# Shaping a minibinder against a phage beta-sandwich protein

The target is an LtfC/p132/Gp6 beta-sandwich domain-containing protein from Caudoviricetes, the tailed phages.

Target sequence: MAINLGKARRARIGVMVLSDEDDWTLQLYPEDGSKWPVGTTAWCRWYDSLGGVIQSLDAIYSADYLTFTMQSDGTPKPADIPDGSAFKIRVSMPGSPTTESTVWRGDVEKE

Starting minibinder, 67 residues: SIDWIIALQLPSGKKKRPPRMVAFLFVSKKTGREITRERRIDAKGLTPEELLAKARAIAKELRAEDD

A model of the two together, with the target as the first chain:
């Protein structure tokens, strides 16, 4: 149900909630249920207030979904990402030319 | 071709509080637009399959609003 502000054509700032004690798992699905083409990649980067990259994480490919995982005891892990960090998730799909899109961006909220 | 993407944060079993779910959509560069919508729903008591089904329903509504 879309009870929010509706019809913005630009990306809105989102909130990624992380907890030092928990794993973080995000999956990306094509909305229509189609498969990700072979060669599709995706990555998540976190940034400090000066725009420097704090951490970077690549997705694991499967045809049904792309997966980001940060284990609570891994590298990187949620504890490595400070509260208030900016983040951006991008996907690159194969083609002539390749297609790159920002899927989700915003700020981290630590609980 | 892929126009819209659902991002679904899965619940974690390690913390005491209910997990959260984030479902959002964006339009790929195929149409020359990049947009992102975010919705949060309470994942309490839901399986990952149920969460995905909810995310798809939300995505359908958001897609219809963008037309």

The site centres on the target strand running from W24 to P30. The binder's first strand lies alongside it, joined by backbone hydrogen bonds, while its third strand reaches target G14, V15 and V103, and its helix sits by target Y29 and E31.

Every structure and outcome here is a model's prediction, with no experiment behind it. Each round mutates the best design so far, called the template.

## Round 1: I35V and A59R

Binder I35, in the third strand, has no steady target contact, and A59, in the helix, grazes target E31. What happens to affinity when I35V and A59R are introduced?

Predicted affinity falls sharply, and the template stays. No reliable complex emerges. Arginine may be too large for the alanine's space, though the valine could also contribute.

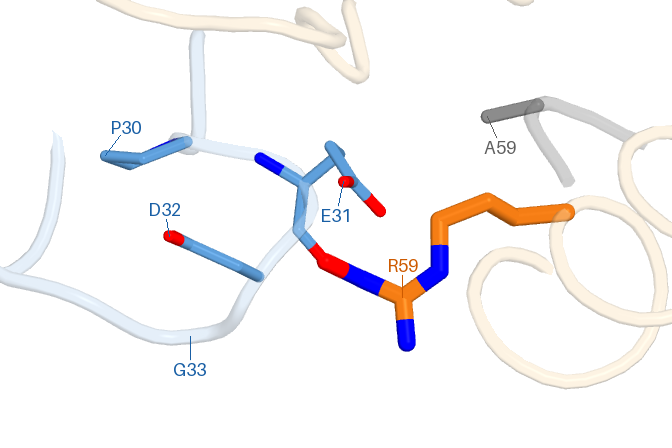
A59R near target P30, E31 and D32, with the old side chain gray, the new one orange and target residues blue. Here and below, any dashes link polar atoms that lie close in one sampled model; a bond that most other predictions lack is treated as absent in the text.

## Round 2: P19V, L25Y and T36I

Binder P19 and L25, in the second strand, make no lasting target contact, while third-strand T36 hydrogen-bonds to the backbone of target V103. Is binding preserved, improved or reduced following P19V, L25Y and T36I?

Improved, the model predicts, and this becomes the template. Binder Y25 hydrogen-bonds to target S101 and lies along S101 to V103, binder I36 meets target V103 and W104, and V19 stays clear. The binder shifts, bringing its A23 against target W104 but losing its I5 contact with target V103, its A7 contact with target L26 and its K14 salt bridge. Covering the hydrophobic patch plausibly outweighs those losses, though no mutation can be credited alone.

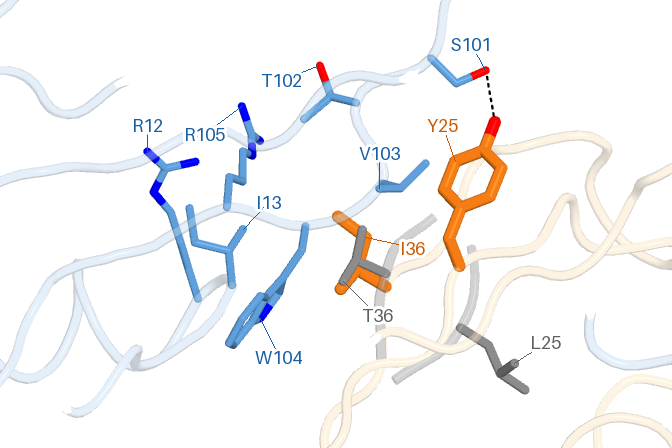
T36I and L25Y beside target S101 to R105.

## Round 3: I5E, E38D and K60Y

Binder I5, in the first strand, rests against target W36. Third-strand E38 touches target G14 and hydrogen-bonds to target W104 and the V15 backbone, while helix residue K60 skims target E31. Are I5E, E38D and K60Y likely to harm binding?

Yes, severely in the prediction, so they are dropped. The binder cannot be placed with confidence. A charge against the target's tryptophan is a reasonable suspect, since burying a carboxylate is costly.

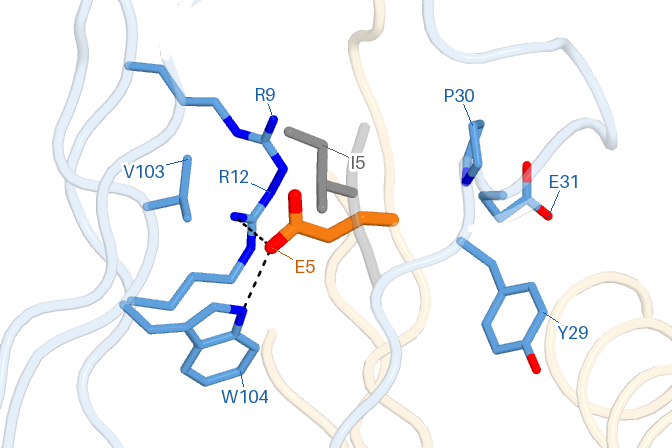
I5E with target Y29, P30, V103 and W104.

## Round 4: W4F and Q9D

In the binder's first strand, W4 lies against target E31 and shares a backbone hydrogen bond with it, while Q9 contacts target W24. How does affinity respond to W4F and Q9D?

Computed affinity rises, and both mutations join the template. F4 keeps the tryptophan's contacts, and D9 only brushes target W24 to L26. Binder A7 regains target L26, and binder K15 settles against target D22. The strand may seat better, but which mutation helps is unresolved.

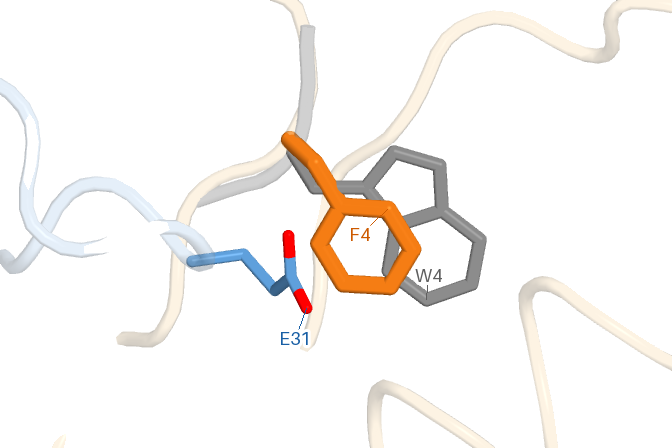
W4F beside target E31.

## Round 5: I5V and L8F

Binder I5 touches target W36, while L8, on the same strand, pairs with the backbone of target Q27 and leans on Y29. Do I5V and L8F preserve, improve or reduce binding?

They greatly reduce predicted binding and are discarded. The model finds no dependable arrangement. Both side chains remain hydrophobic, which suggests that size and shape matter along this strand.

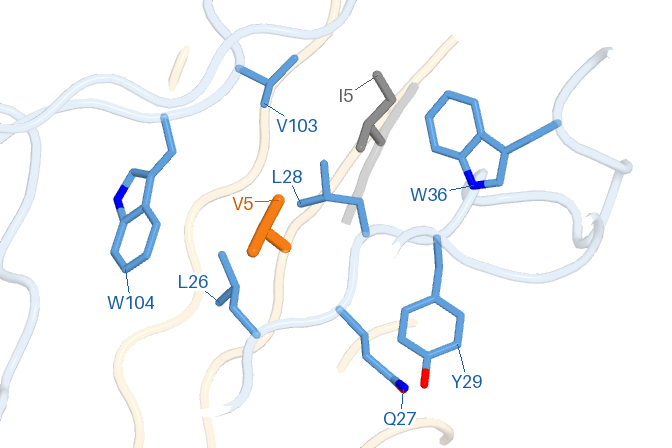
I5V laid onto the template's pose, near target L28, W36 and V103.

## Round 6: R17Q, A23K and R63K

Binder loop residue R17 contacts target V17 and E111, second-strand A23 sits against target W104, and helix residue R63 just reaches target E31. Should we expect harm from R17Q, A23K and R63K?

Yes, modelled binding is far weaker, and the template stands. No trustworthy complex remains to inspect. A long, charged lysine may not fit where alanine meets the tryptophan, although its effect is not isolated.

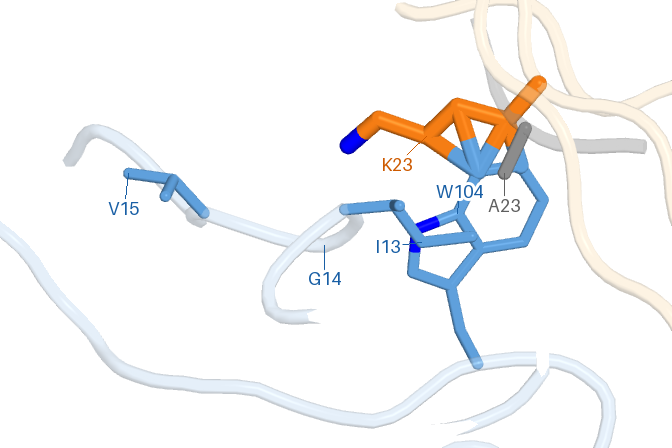
A23K near target G14, V15 and W104.

## Round 7: I6L and E38W

First-strand binder I6 pairs with the backbone of target Y29 and touches E31. Binder E38 hydrogen-bonds to target V15 and W104. What happens to affinity with I6L and E38W?

Predicted affinity holds about steady, so the template is unchanged. L6 does what isoleucine did, while W38 gives up the hydrogen bonds and lies over target I13 and G14. Added nonpolar contact may offset the lost bonds.

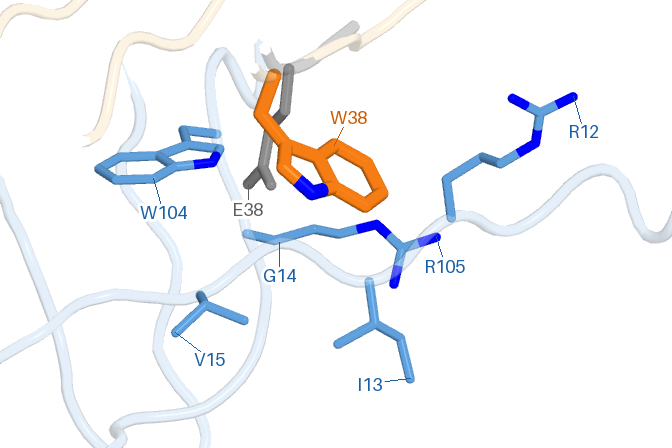
E38W with target I13, G14, V15 and W104.

## Round 8: I5M

Binder I5, the neighbour of target W36, now changes alone. Is binding preserved, improved or reduced following I5M?

Much reduced, by prediction, and isoleucine stays. The binder's placement becomes uncertain. Methionine is also hydrophobic, so the likely difference is isoleucine's compact, beta-branched shape, which suits a strand.

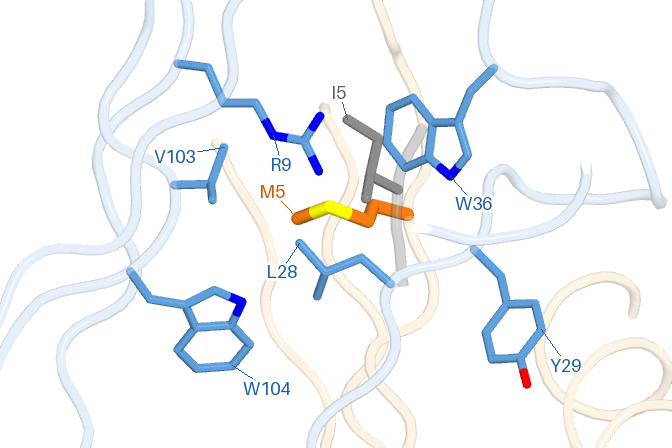
I5M among target L28, W36 and V103.

## Round 9: I6S and L52W

Binder I6 bonds to the backbone of target Y29, and L52 reaches that same tyrosine from the helix. Are I6S and L52W likely to be harmful?

Yes, very harmful to computed binding, and neither is kept. No convincing complex forms. Serine can make the same backbone bond, so lost hydrophobic bulk or crowding by tryptophan seems the likelier cause.

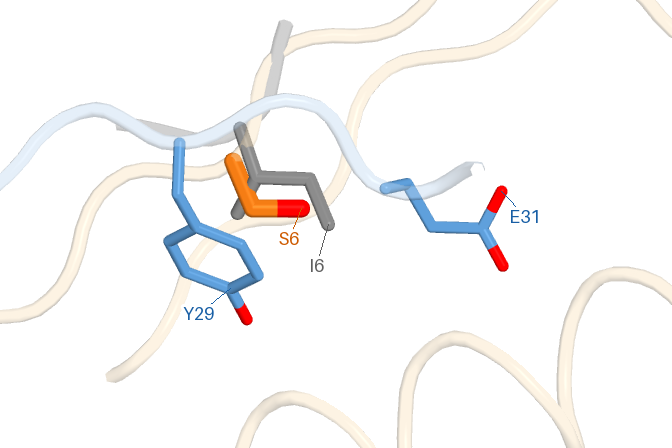
I6S beside target Y29 and E31.

## Round 10: F4K and L10Y

Binder F4 pairs with target E31. L10, in the loop after the first strand, bonds to the backbone of target T25 and contacts T25 and Q27. Where does affinity go with F4K and L10Y?

Steeply down in the model, so the template remains. Both new residues keep the old contacts, although binder S12 loses a hydrogen bond to the backbone of target D23. The contacts hardly explain so large a fall.

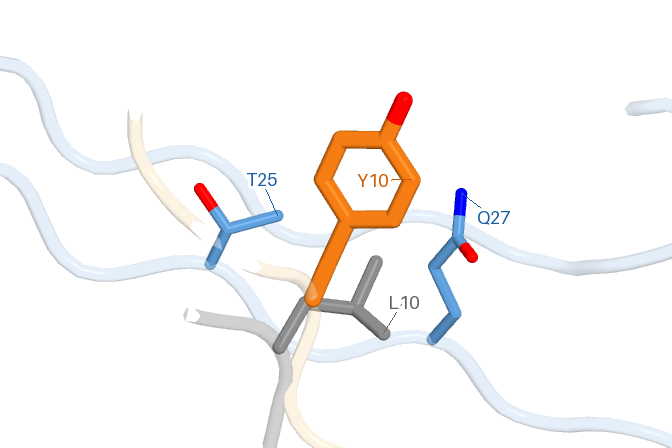
L10Y beside target T25 and Q27.

## Round 11: A57E

Binder A57 sits in the helix without a steady target partner. Does A57E leave binding preserved, improved or reduced?

Predicted binding is roughly preserved, and the mutation is not adopted. Glutamate likewise stays clear of the target, probably facing solvent.

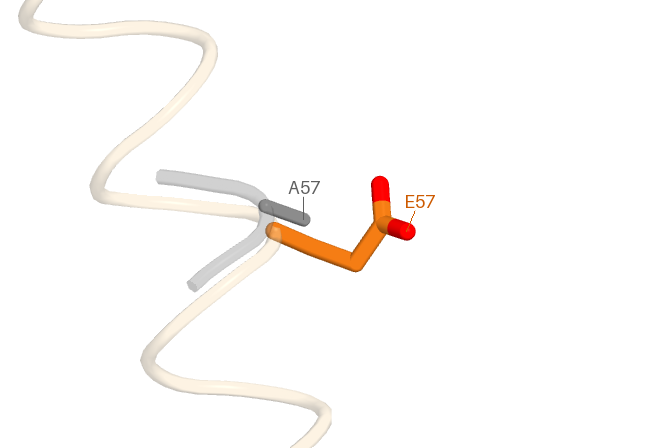
A57E, with no target residue close enough to draw.

## Round 12: I6K and I36A

Binder I6 lies by target Y29 and E31, and binder I36 covers target V103 and W104. Is binding likely to suffer from I6K and I36A?

Yes, a large loss is predicted, and both isoleucines stay. The model cannot dock this variant reliably. Alanine may leave the hydrophobic patch uncovered, and lysine may disturb packing around the first strand.

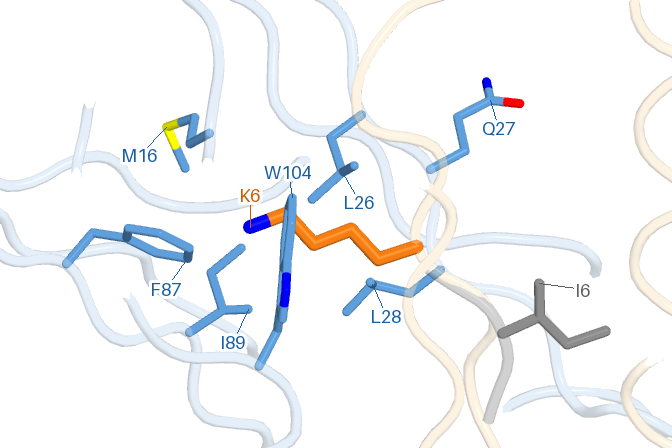
I6K laid onto the template's pose, with target L26, Q27, L28 and W104.

## Round 13: M21P

Binder M21, in the second strand, makes only glancing contact with target V15. What happens to affinity when M21P is introduced?

Modelled affinity rises, and P21 enters the template. The proline rests against target W104. This mutation alone earns the credit, probably because its rigid ring fits well against an aromatic surface.

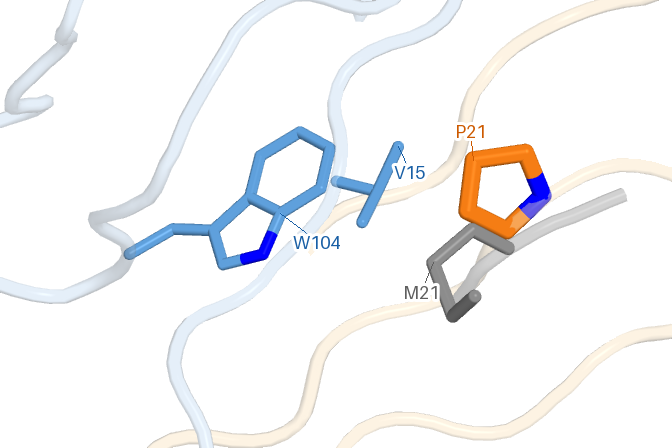
M21P beside target V15 and W104.

## Round 14: L8M and I36L

Binder L8 engages target Q27 and Y29, while binder I36 touches target V103 and W104. Is binding preserved, improved or reduced after L8M and I36L?

About preserved in the prediction, and the template carries on unchanged. M8 keeps the same contacts, and L36 holds target V103 while trading W104 for R105. Both positions seem to accept similarly sized hydrophobic residues.

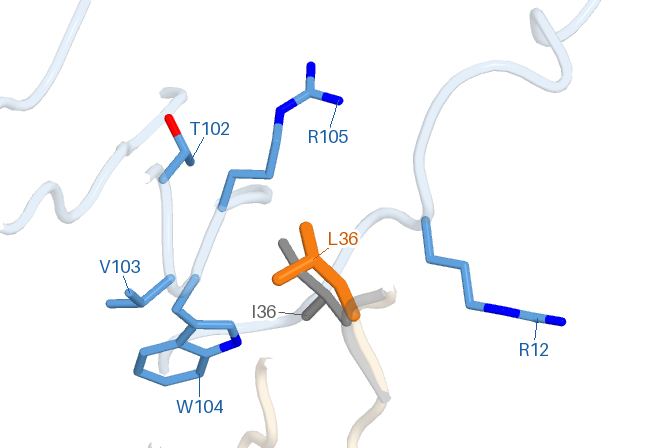
I36L with target V103, W104 and R105.

## Round 15: R20E, Y25P and K60Q

Second-strand binder R20 grazes target V17 and E111, Y25 lies along target S101 to V103, and K60 now lacks a steady contact. Are R20E, Y25P and K60Q likely to do harm?

Yes, expected binding drops greatly, and all are set aside. No credible placement is found. Proline removes the tyrosine's ring and hydroxyl and may break the strand here, while glutamate may repel target E111.

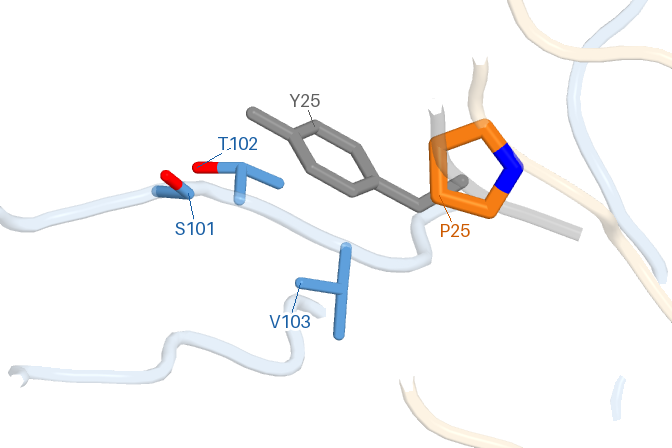
Y25P laid onto the template's pose, beside target S101, T102 and V103.

## Round 16: I5M, R17M and Y25W

Binder I5 meets target W36, R17 now forms salt bridges with target E109 and E111, and Y25 hydrogen-bonds to target S101. What becomes of affinity with I5M, R17M and Y25W?

Predicted affinity falls a long way, and the template holds. M5 adds contact with target V91 and V103, M17 swaps its salt bridges for contact with target V17, and W25 loses the hydrogen bond and target T102. Binder I36 also leaves target W104. The lost polar interactions may matter, but I5M is damaging alone and could explain much of this.

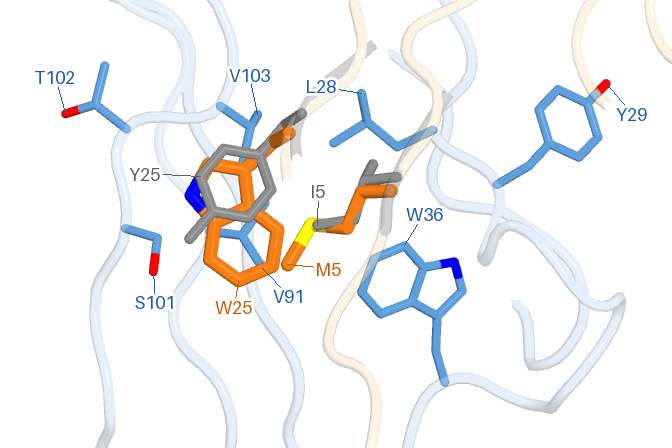
Y25W and I5M with target W36, V91, S101 and V103.

## Round 17: L10Y, S12L and E38I

Binder L10 contacts target T25 and Q27, nearby S12 brushes target D23, and E38 hydrogen-bonds to target V15 and W104. Do L10Y, S12L and E38I preserve, improve or reduce binding?

They reduce computed binding and are not retained. Y10 loses target Q27, L12 makes only faint contact, and I38 touches target G14 and W104 without hydrogen bonds. Since round 7 tolerates losing those bonds, suspicion falls partly on L10Y, also present in round 10.

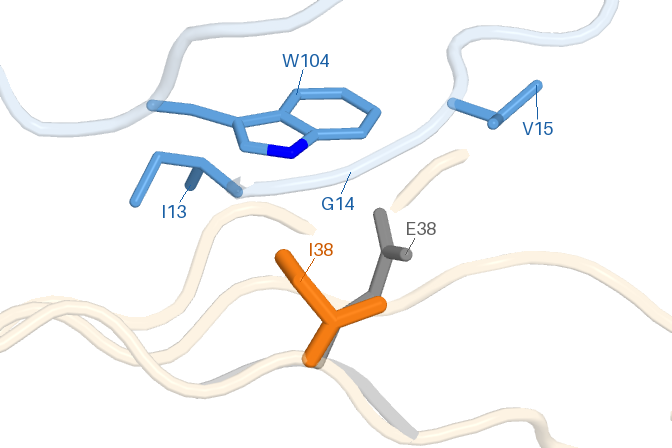
E38I near target G14, V15 and W104.

## Round 18: P21L and R63K

Binder P21 rests on target W104, and R63 forms a salt bridge with target E31. Are P21L and R63K likely to be harmful?

Yes, predicted binding weakens, and the template stays. Both interactions survive, so the contacts offer no explanation. Proline's rigidity or arginine's reach may be what is missed.

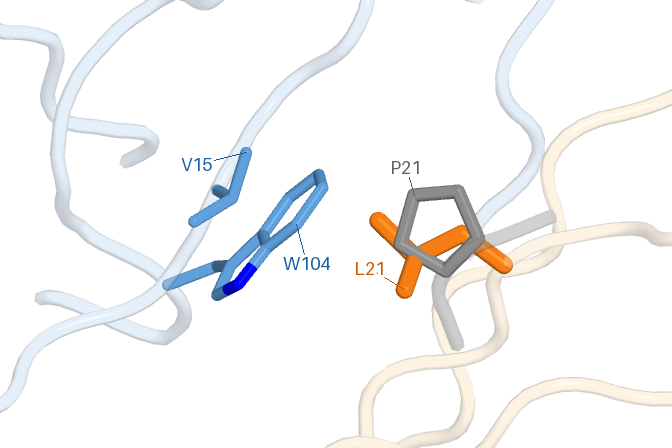
P21L beside target V15 and W104.

## What the target wants

The best design comes from round 13. It carries W4F, Q9D, P19V, M21P, L25Y and T36I, and is predicted to bind far better than the start, with a confidently modelled interface.

Final sequence: SIDFIIALDLPSGKKKRPVRPVAFYFVSKKTGREIIRERRIDAKGLTPEELLAKARAIAKELRAEDD

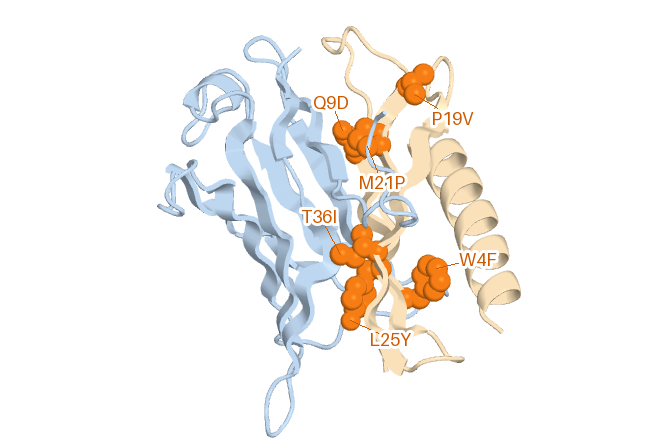
The final complex, with the target pale blue, the binder pale orange and side chains that differ from the start as orange spheres.

The predictions favor a binder that pairs its backbone at positions 4, 6, 8 and 10 with target E31, Y29, Q27 and T25. They favor phenylalanine at 4, isoleucine at 5 against target W36, medium-sized hydrophobic residues at 6 and 8, and leucine at 10.

They also favor covering target S101 to W104, with proline at binder position 21, alanine at 23, tyrosine at 25 and isoleucine or leucine at 36. Position 38 accepts glutamate or, alongside I6L, tryptophan. Around the rim, the best design answers the target's glutamates with its own K16, R17 and R63.

The clearest thing to avoid is methionine at binder position 5. Less certainly, because these mutations come in groups, the predictions disfavor other replacements there, charged or polar residues at 4, 6 and 23, aromatic rings at 8 and 10, replacing Y25, shrinking I36, and added bulk at helix positions 52 and 59.